Biochemist: What surface of the target does this binder cover?

Structural biologist: It covers a mostly helical face of an archaeal ParE, the toxin of the type II toxin-antitoxin system parDE, along with a strand near the N-terminus. The patch mixes hydrophobic side chains with glutamates and lysines, and the binder, a nanobody, meets it with both its CDR loops and its framework.

Biochemist: The target sequence is: MAYGLEFSEEAVIQLERIDKTTTKRILKKIESVMSDPQNFFKRLSGRPEYKLRVGAYRIIADIDDSEKKVFIRTVGNRKNIYGKL

The starting nanobody, numbered sequentially along its chain, is: QVQLQESGGGLVQAGGSLRLSCAASGNTDDLLLMGWYRQAPGKEREFVAAILSSKYTMYADSVKGRFTISRDNAKNTVYLQMNSLKPEDTAVYYCASINNGYWGQGTQVTVSS

In silico complex, binder last:
Amino acid sequence: MAYGLEFSEEAVIQLERIDKTTTKRILKKIESVMSDPQNFFKRLSGRPEYKLRVGAYRIIADIDDSEKKVFIRTVGNRKNIYGKL
Amino acid sequence: QVQLQESGGGLVQAGGSLRLSCAASGNTDDLLLMGWYRQAPGKEREFVAAILSSKYTMYADSVKGRFTISRDNAKNTVYLQMNSLKPEDTAVYYCASINNGYWGQGTQVTVSS
Repeated sequence: MAYGLEFSEEAVIQLERIDKTTTKRILKKIESVMSDPQNFFKRLSGRPEYKLRVGAYRIIADIDDSEKKVFIRTVGNRKNIYGKL
Repeated sequence: QVQLQESGGGLVQAGGSLRLSCAASGNTDDLLLMGWYRQAPGKEREFVAAILSSKYTMYADSVKGRFTISRDNAKNTVYLQMNSLKPEDTAVYYCASINNGYWGQGTQVTVSS
């Protein structure tokens, strides 16, 4: 059974600003993993959030297994994610 | 390229409902993430709702529970059902292909008290 998927407002705005080819790859990858997100997202060390890699981009999400929901918090280039950490 | 045409806007009393439609034409092969934005006079454009071709949905907090986005992939049409409308929902509503950066011309929604 596929997980429910929601995006934050911030994540939608970030997707607007990414080139069309990369945005398509990111969205297709996110959709492809919704049947088993725990196999593809990796938990961030020392944090409750999860990370999915798509090329140079990282998708940061909350995963709630009891509710079967994935919530996409941010989408960013690994360069930007590195700077925030 | 892709042309987006909104319809269904109008004048409605507070508490009422409207259904917006967005028909896409042209090269529609890649309409993955479609959505709605709105802009009230003197304010910045704000996100309202979006939907993936797989039917996953996204909503701004201000409309969650009141608005429902849906799509018909065969017709290349996206819908926004707006219930429990408030004067604060008054705006020009724009349809967008978010992953492609295409925008419609906008449709006016006016909610009177």

What kind of evidence do we have?

Structural biologist: All the structures, and every gain or loss in binding, are computed rather than measured. Each mutant is compared with the parent, meaning the best design up to that point.

Biochemist: Is binding worse or better with serine 54 to leucine and asparagine 99 to aspartate together?

Structural biologist: Better, by prediction, so this mutant becomes the parent. In CDR3, Asn99 rested against the target's Thr23, whereas Asp99 forms a salt bridge with its Lys24. That lysine also gains hydrogen bonds from the binder's Asn100 and the backbone of Asp30, though Asn100 stops packing against the target's Lys20. In CDR2, Leu54 makes no lasting contact, and Ser53 takes over the hydrogen bond Ser54 made to the target's Glu31. The new charge pair is a plausible cause, but the two edits come together, so neither can claim the gain.

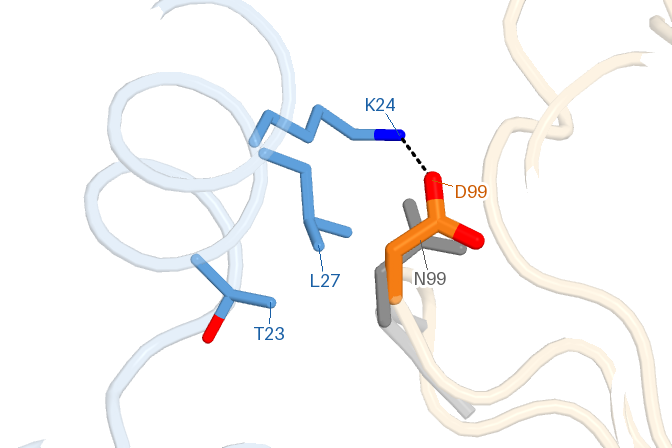
Asparagine 99 to aspartate is shown near the target's Thr23, Lys24 and Leu27, with the old side chain gray, the new one orange and target residues blue. Each close-up shows one of several predicted models, with close polar atoms joined by dashes; some don't hold up in repeat predictions, and the text doesn't count them.

Biochemist: Could aspartate 99 to tryptophan, with glycine 101 to tyrosine, weaken the interaction?

Structural biologist: Yes, it likely weakens it greatly. The mutant has no reliable predicted pose. In the parent, Asp99 pairs with the target's Lys24 and Gly101 just grazes Lys20. Losing the charge could hurt, as could crowding CDR3 with two large rings.

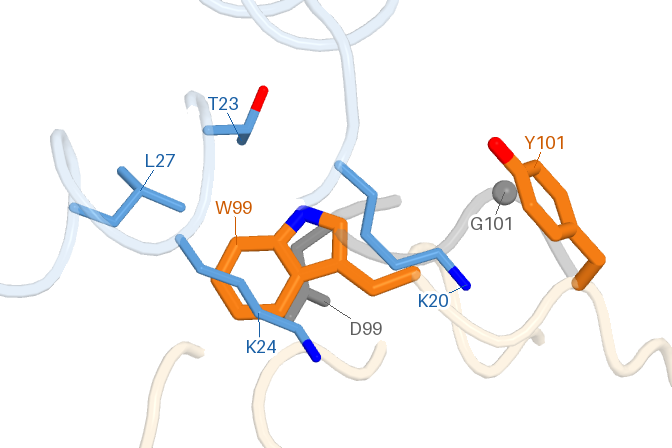
Aspartate 99 to tryptophan and glycine 101 to tyrosine are shown with the target's Lys20, Thr23, Lys24 and Leu27.

Biochemist: Serine 53 to asparagine: keep or toss?

Structural biologist: Either, since predicted binding is about the same, and the parent keeps its serine. Both side chains hydrogen-bond to the target's Glu31, so the amide seems simply to do the hydroxyl's job.

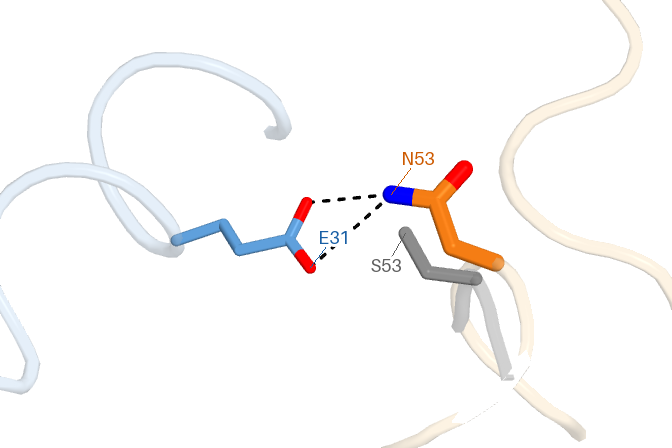
Serine 53 to asparagine is shown beside the target's Glu31.

Biochemist: What's the verdict on glycine 101 to leucine?

Structural biologist: Unfavorable, with weaker binding predicted. Gly101 only brushes the target's Lys20, and Leu101 finds no stable partner. The contacts explain little here, though CDR3 may need the backbone freedom that glycine allows.

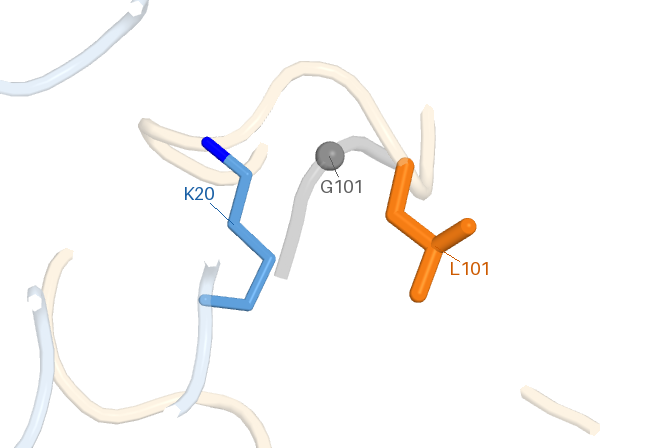
Glycine 101 to leucine is shown near the target's Lys20.

Biochemist: If we change leucine 52 to asparagine, does the binder hold on any differently?

Structural biologist: Yes, it is predicted to lose much of its hold, and its position on the target becomes uncertain. The parent's Leu52, in CDR2, sits against the target's Phe7 and Leu27. A polar amide is probably a poor substitute there, since it would give up water for greasy neighbors.

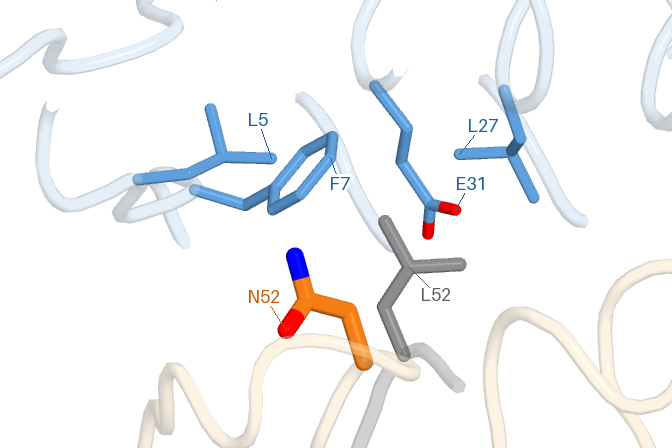
Leucine 52 to asparagine is shown among the target's Leu5, Phe7, Leu27 and Glu31.

Biochemist: How does asparagine 100 to lysine look for binding?

Structural biologist: Poor: predicted binding deteriorates, and no dependable pose emerges. Asn100 hydrogen-bonds to the target's Lys24 and lies near its Lys20. Lysine cannot accept that bond, and it would bring a positive charge to a spot that is already positive.

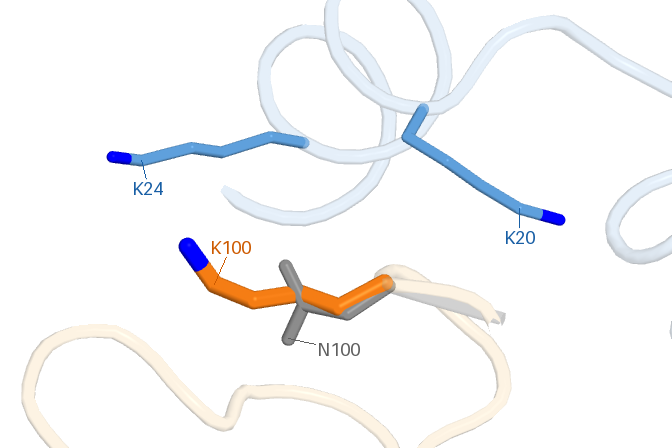
Asparagine 100 to lysine is shown with the target's Lys20 and Lys24.

Biochemist: Is binding worse or better with serine 53 to phenylalanine?

Structural biologist: Neither; the prediction is about unchanged, so the parent stays. Ser53's hydrogen bond to the target's Glu31 gives way to a ring lying against Leu27, Lys28 and Glu31, while the binder's Tyr56 loses its contact with Glu31. The new packing may roughly repay those losses.

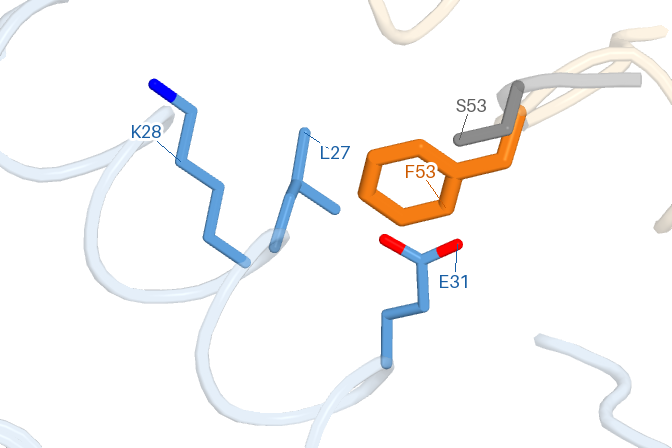
Serine 53 to phenylalanine is shown with the target's Leu27, Lys28 and Glu31.

Biochemist: Could serine 53 to phenylalanine, combined with tyrosine 56 to proline, weaken the interaction?

Structural biologist: Yes, it likely does, and the mutant cannot be placed with confidence. Since Phe53 alone makes little difference, suspicion falls on Pro56. The parent's Tyr56 reaches from CDR2 to the target's Leu5, Glu31 and Met34. Proline could hardly cover that surface, and it may also distort the loop.

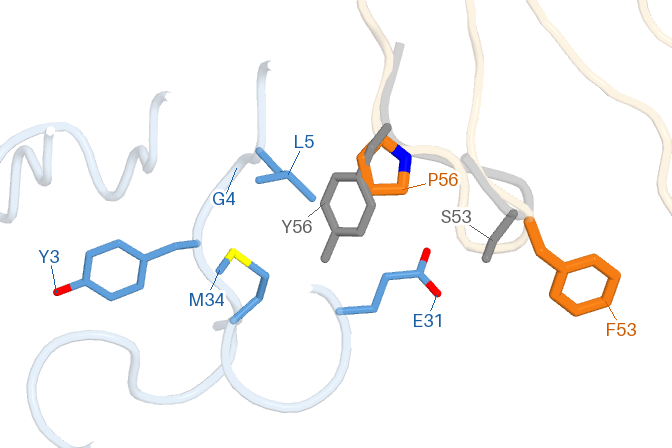
Tyrosine 56 to proline and serine 53 to phenylalanine are shown with the target's Tyr3, Gly4, Leu5, Glu31 and Met34.

Biochemist: Serine 53 to histidine plus aspartate 99 to tryptophan: keep or toss?

Structural biologist: Toss; predicted binding is far worse, with no trustworthy pose. The edits replace the serine bonded to the target's Glu31 and the aspartate paired with its Lys24. Position 53 tolerates other residues, and both mutants carrying Trp99 fare badly. That makes tryptophan the likelier cause, although it is never tested alone.

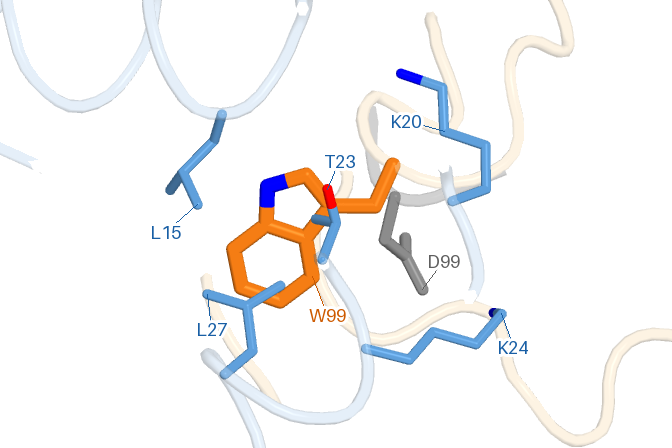
Aspartate 99 to tryptophan is shown with the mutant laid onto the parent's pose, near the target's Leu15, Lys20, Thr23, Lys24 and Leu27.

Biochemist: What's the verdict on threonine 57 to proline?

Structural biologist: Favorable: stronger binding is predicted, and this is the new parent, carrying Leu54 and Asp99 along with Pro57. The contacts don't explain it, because threonine and proline alike make only glancing contact with the target's Leu5. Proline might stiffen CDR2 in a useful shape, but that is conjecture.

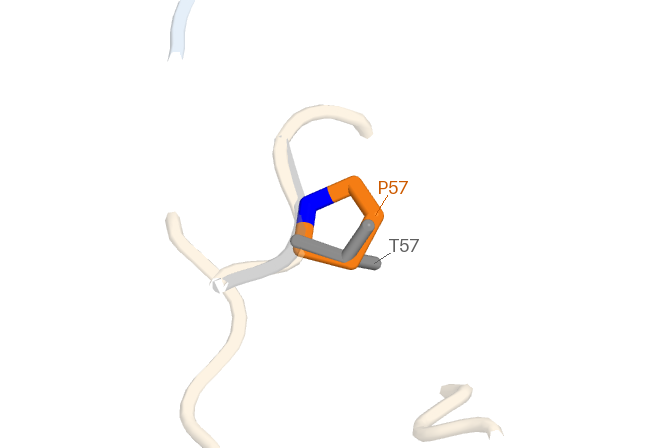
Threonine 57 to proline is shown, with no target residue close enough to be drawn.

Biochemist: If we change asparagine 100 to glutamine, does the binder hold on any differently?

Structural biologist: Yes, it is expected to lose hold. Gln100 leans on the target's Lys20 instead of hydrogen-bonding to Lys24. Lys24 also loses its salt bridge to the binder's Asp99 and its hydrogen bond to the Asp30 backbone. Asp99 picks up packing with the target's Leu27, while the binder's Tyr37 stops packing against Glu16. One extra methylene seems enough to unsettle a whole network.

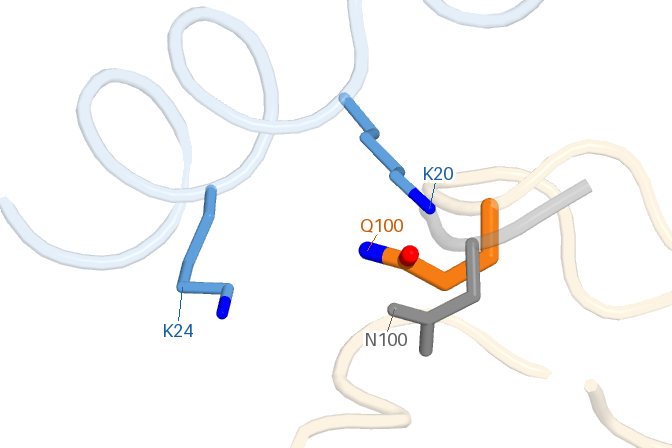
Asparagine 100 to glutamine is shown with the target's Lys20 and Lys24.

Biochemist: How does asparagine 100 to leucine look?

Structural biologist: Poor, with predicted binding falling. Leu100 also settles against the target's Lys20 and cannot hydrogen-bond to Lys24. The binder's Asp99 loses its salt bridge to Lys24, and Asp30 loses its packing and backbone hydrogen bond there. Leucine is near asparagine's size and glutamine shares its amide, so the position appears to need both short reach and polarity.

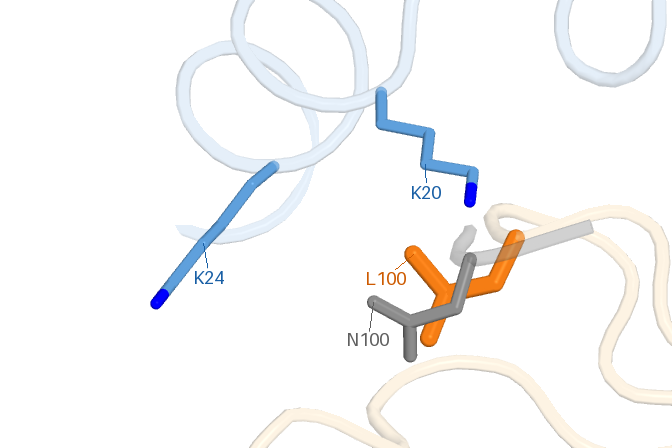
Asparagine 100 to leucine is shown with the target's Lys20 and Lys24.

Biochemist: Is binding worse or better with methionine 58 to tyrosine?

Structural biologist: Far worse in the prediction, which gives no convincing pose. Met58, in CDR2, lies against Phe7 on the target's strand. A rigid, bulky ring may not fit where a flexible methionine does.

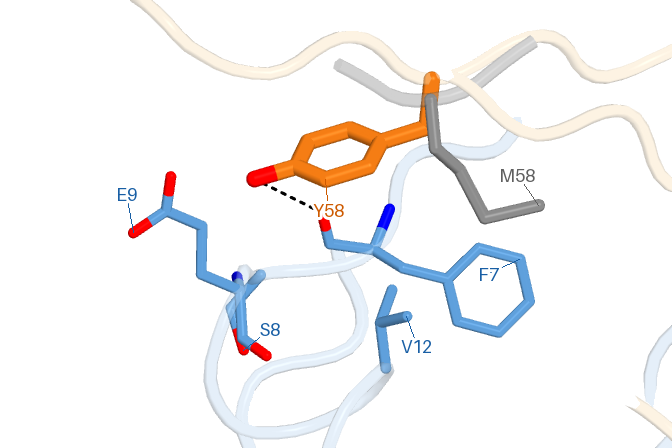
Methionine 58 to tyrosine is shown with the target's Phe7, Ser8, Glu9 and Val12.

Biochemist: Could leucine 32 to isoleucine, with glycine 101 to threonine, weaken the interaction?

Structural biologist: Yes, it likely weakens it a great deal. Leu32, in CDR1, spans the target's Lys24, Leu27 and Lys28, but Ile32 reaches only Lys24. Thr101, like glycine, hardly meets Lys20. Lys24 also loses the Asp99 salt bridge and its hydrogen bonds to Asn100 and the Asp30 backbone. Both new side chains branch close to the backbone, and either could disturb its loop.

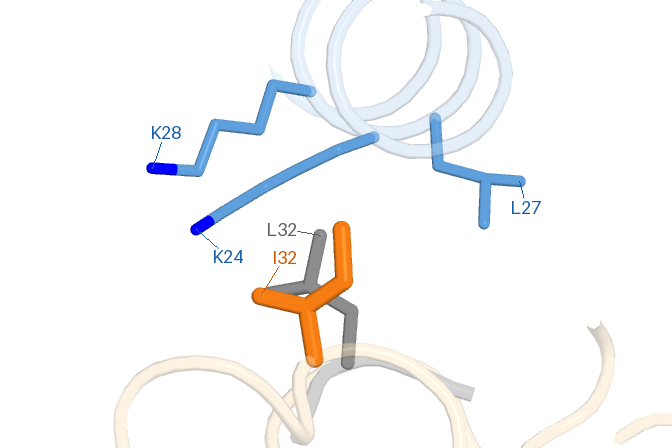
Leucine 32 to isoleucine is shown with the target's Lys24, Leu27 and Lys28.

Biochemist: Leucine 32 to tyrosine plus aspartate 99 to serine: keep or toss?

Structural biologist: Toss; predicted binding worsens sharply. Tyr32 keeps the target's Leu27 and Lys28, and adds packing and a hydrogen bond at Glu31, but leaves Lys24. Ser99 touches Lys24 without a salt bridge. The binder's Asn100 and Asp30 lose their hydrogen bonds to that lysine, and Asp30 its packing too. Whichever edit is responsible, the gains at Glu31 apparently cannot offset the losses at Lys24.

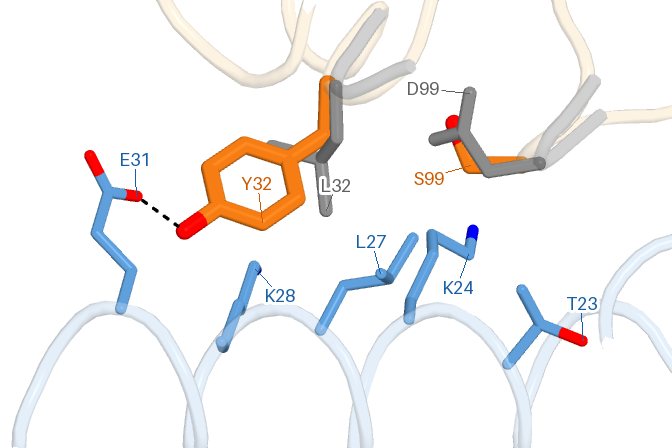
Leucine 32 to tyrosine and aspartate 99 to serine are shown with the target's Thr23, Lys24, Leu27, Lys28 and Glu31.

Biochemist: What's the verdict on methionine 58 to serine?

Structural biologist: Very favorable: predicted binding is much stronger, and the mutant becomes the parent. Ser58 still packs against the target's Phe7, as methionine did, and adds a hydrogen bond to its backbone. Taken with the tyrosine result, this suggests a tight spot where a small polar side chain can approach the strand closely.

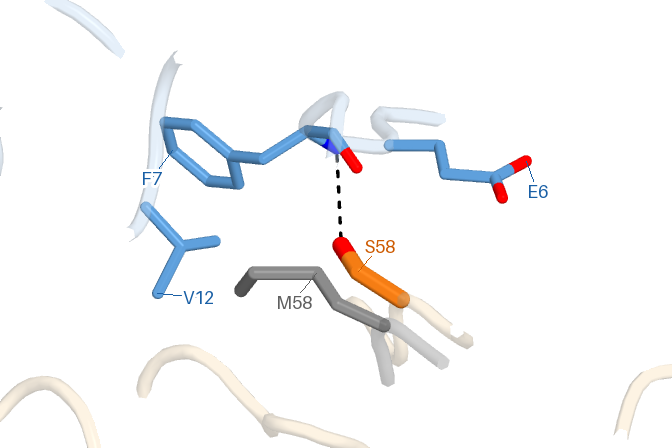
Methionine 58 to serine is shown with the target's Glu6, Phe7 and Val12.

Biochemist: If we change leucine 33 to tyrosine, does the binder hold on any differently?

Structural biologist: Yes, its predicted hold weakens. Leu33, in CDR1, touches the target's Leu27, and Tyr33 extends to Phe7 and Val12 as well. However, the binder's neighboring Leu32 comes away from the target's Lys24. The ring may be shifting the loop, at a cost that its wider contact does not repay.

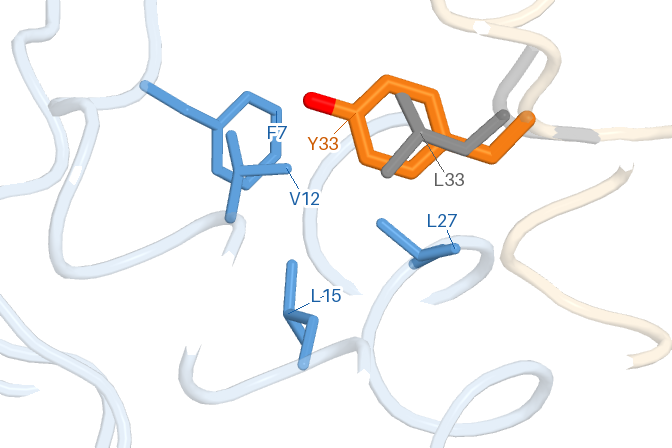
Leucine 33 to tyrosine is shown with the target's Phe7, Val12, Leu15 and Leu27.

Biochemist: How does serine 53 to asparagine look on this parent?

Structural biologist: Unremarkable, with predicted binding about unchanged. Asparagine again preserves the hydrogen bond to the target's Glu31, and the serine stays.

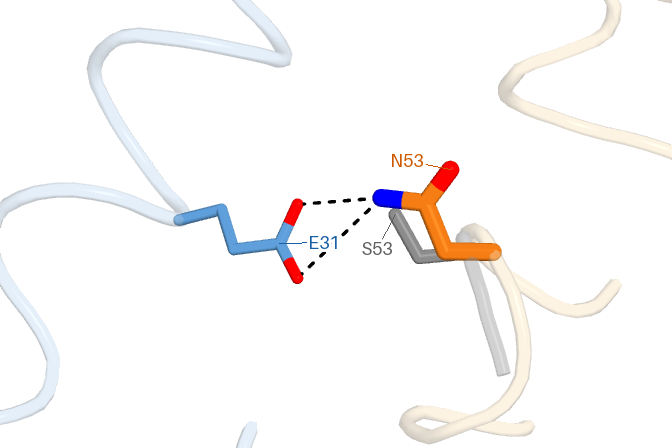
Serine 53 to asparagine is shown beside the target's Glu31.

Biochemist: Which design comes out best overall?

Structural biologist: The one combining serine 54 to leucine, threonine 57 to proline, methionine 58 to serine and asparagine 99 to aspartate. It is predicted to bind far better than the starting nanobody, and its modelled interface is confident.

Its sequence is: QVQLQESGGGLVQAGGSLRLSCAASGNTDDLLLMGWYRQAPGKEREFVAAILSLKYPSYADSVKGRFTISRDNAKNTVYLQMNSLKPEDTAVYYCASIDNGYWGQGTQVTVSS

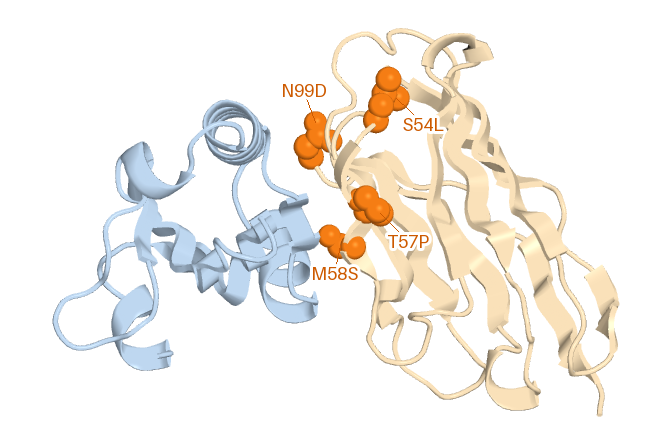
The whole final complex is shown with the target pale blue, the binder pale orange and the side chains that differ from the start as orange spheres.

Biochemist: So what does this target want from a binder?

Structural biologist: The predictions favor short acidic and polar side chains around the target's Lys24, supplied by the binder's Asp30, Asp99 and Asn100. They also favor hydrophobic cover for the target's Leu27 and Phe7 from the binder's Leu32, Leu33 and Leu52, with Tyr56 lying across the target's Leu5 and Met34. Binder position 58 does best with a small side chain that bonds to the target's backbone, and proline helps at 57 for unclear reasons. Position 53 accepts serine, asparagine or phenylalanine.

The framework makes contacts too, though no edit tests them. Its Tyr37 and Arg45 meet the target's Glu16, Phe47 meets Glu9 and Val12, and Lys64 pairs with Glu6.

In the binder, the predictions argue against bulky rings at 33, 58 and probably 99, a polar residue at 52, proline at 56, and a longer, positive or greasy side chain at 100. Glycine is the safest choice at 101. Above all, they disfavor new contacts that come at the expense of the network around the target's Lys24.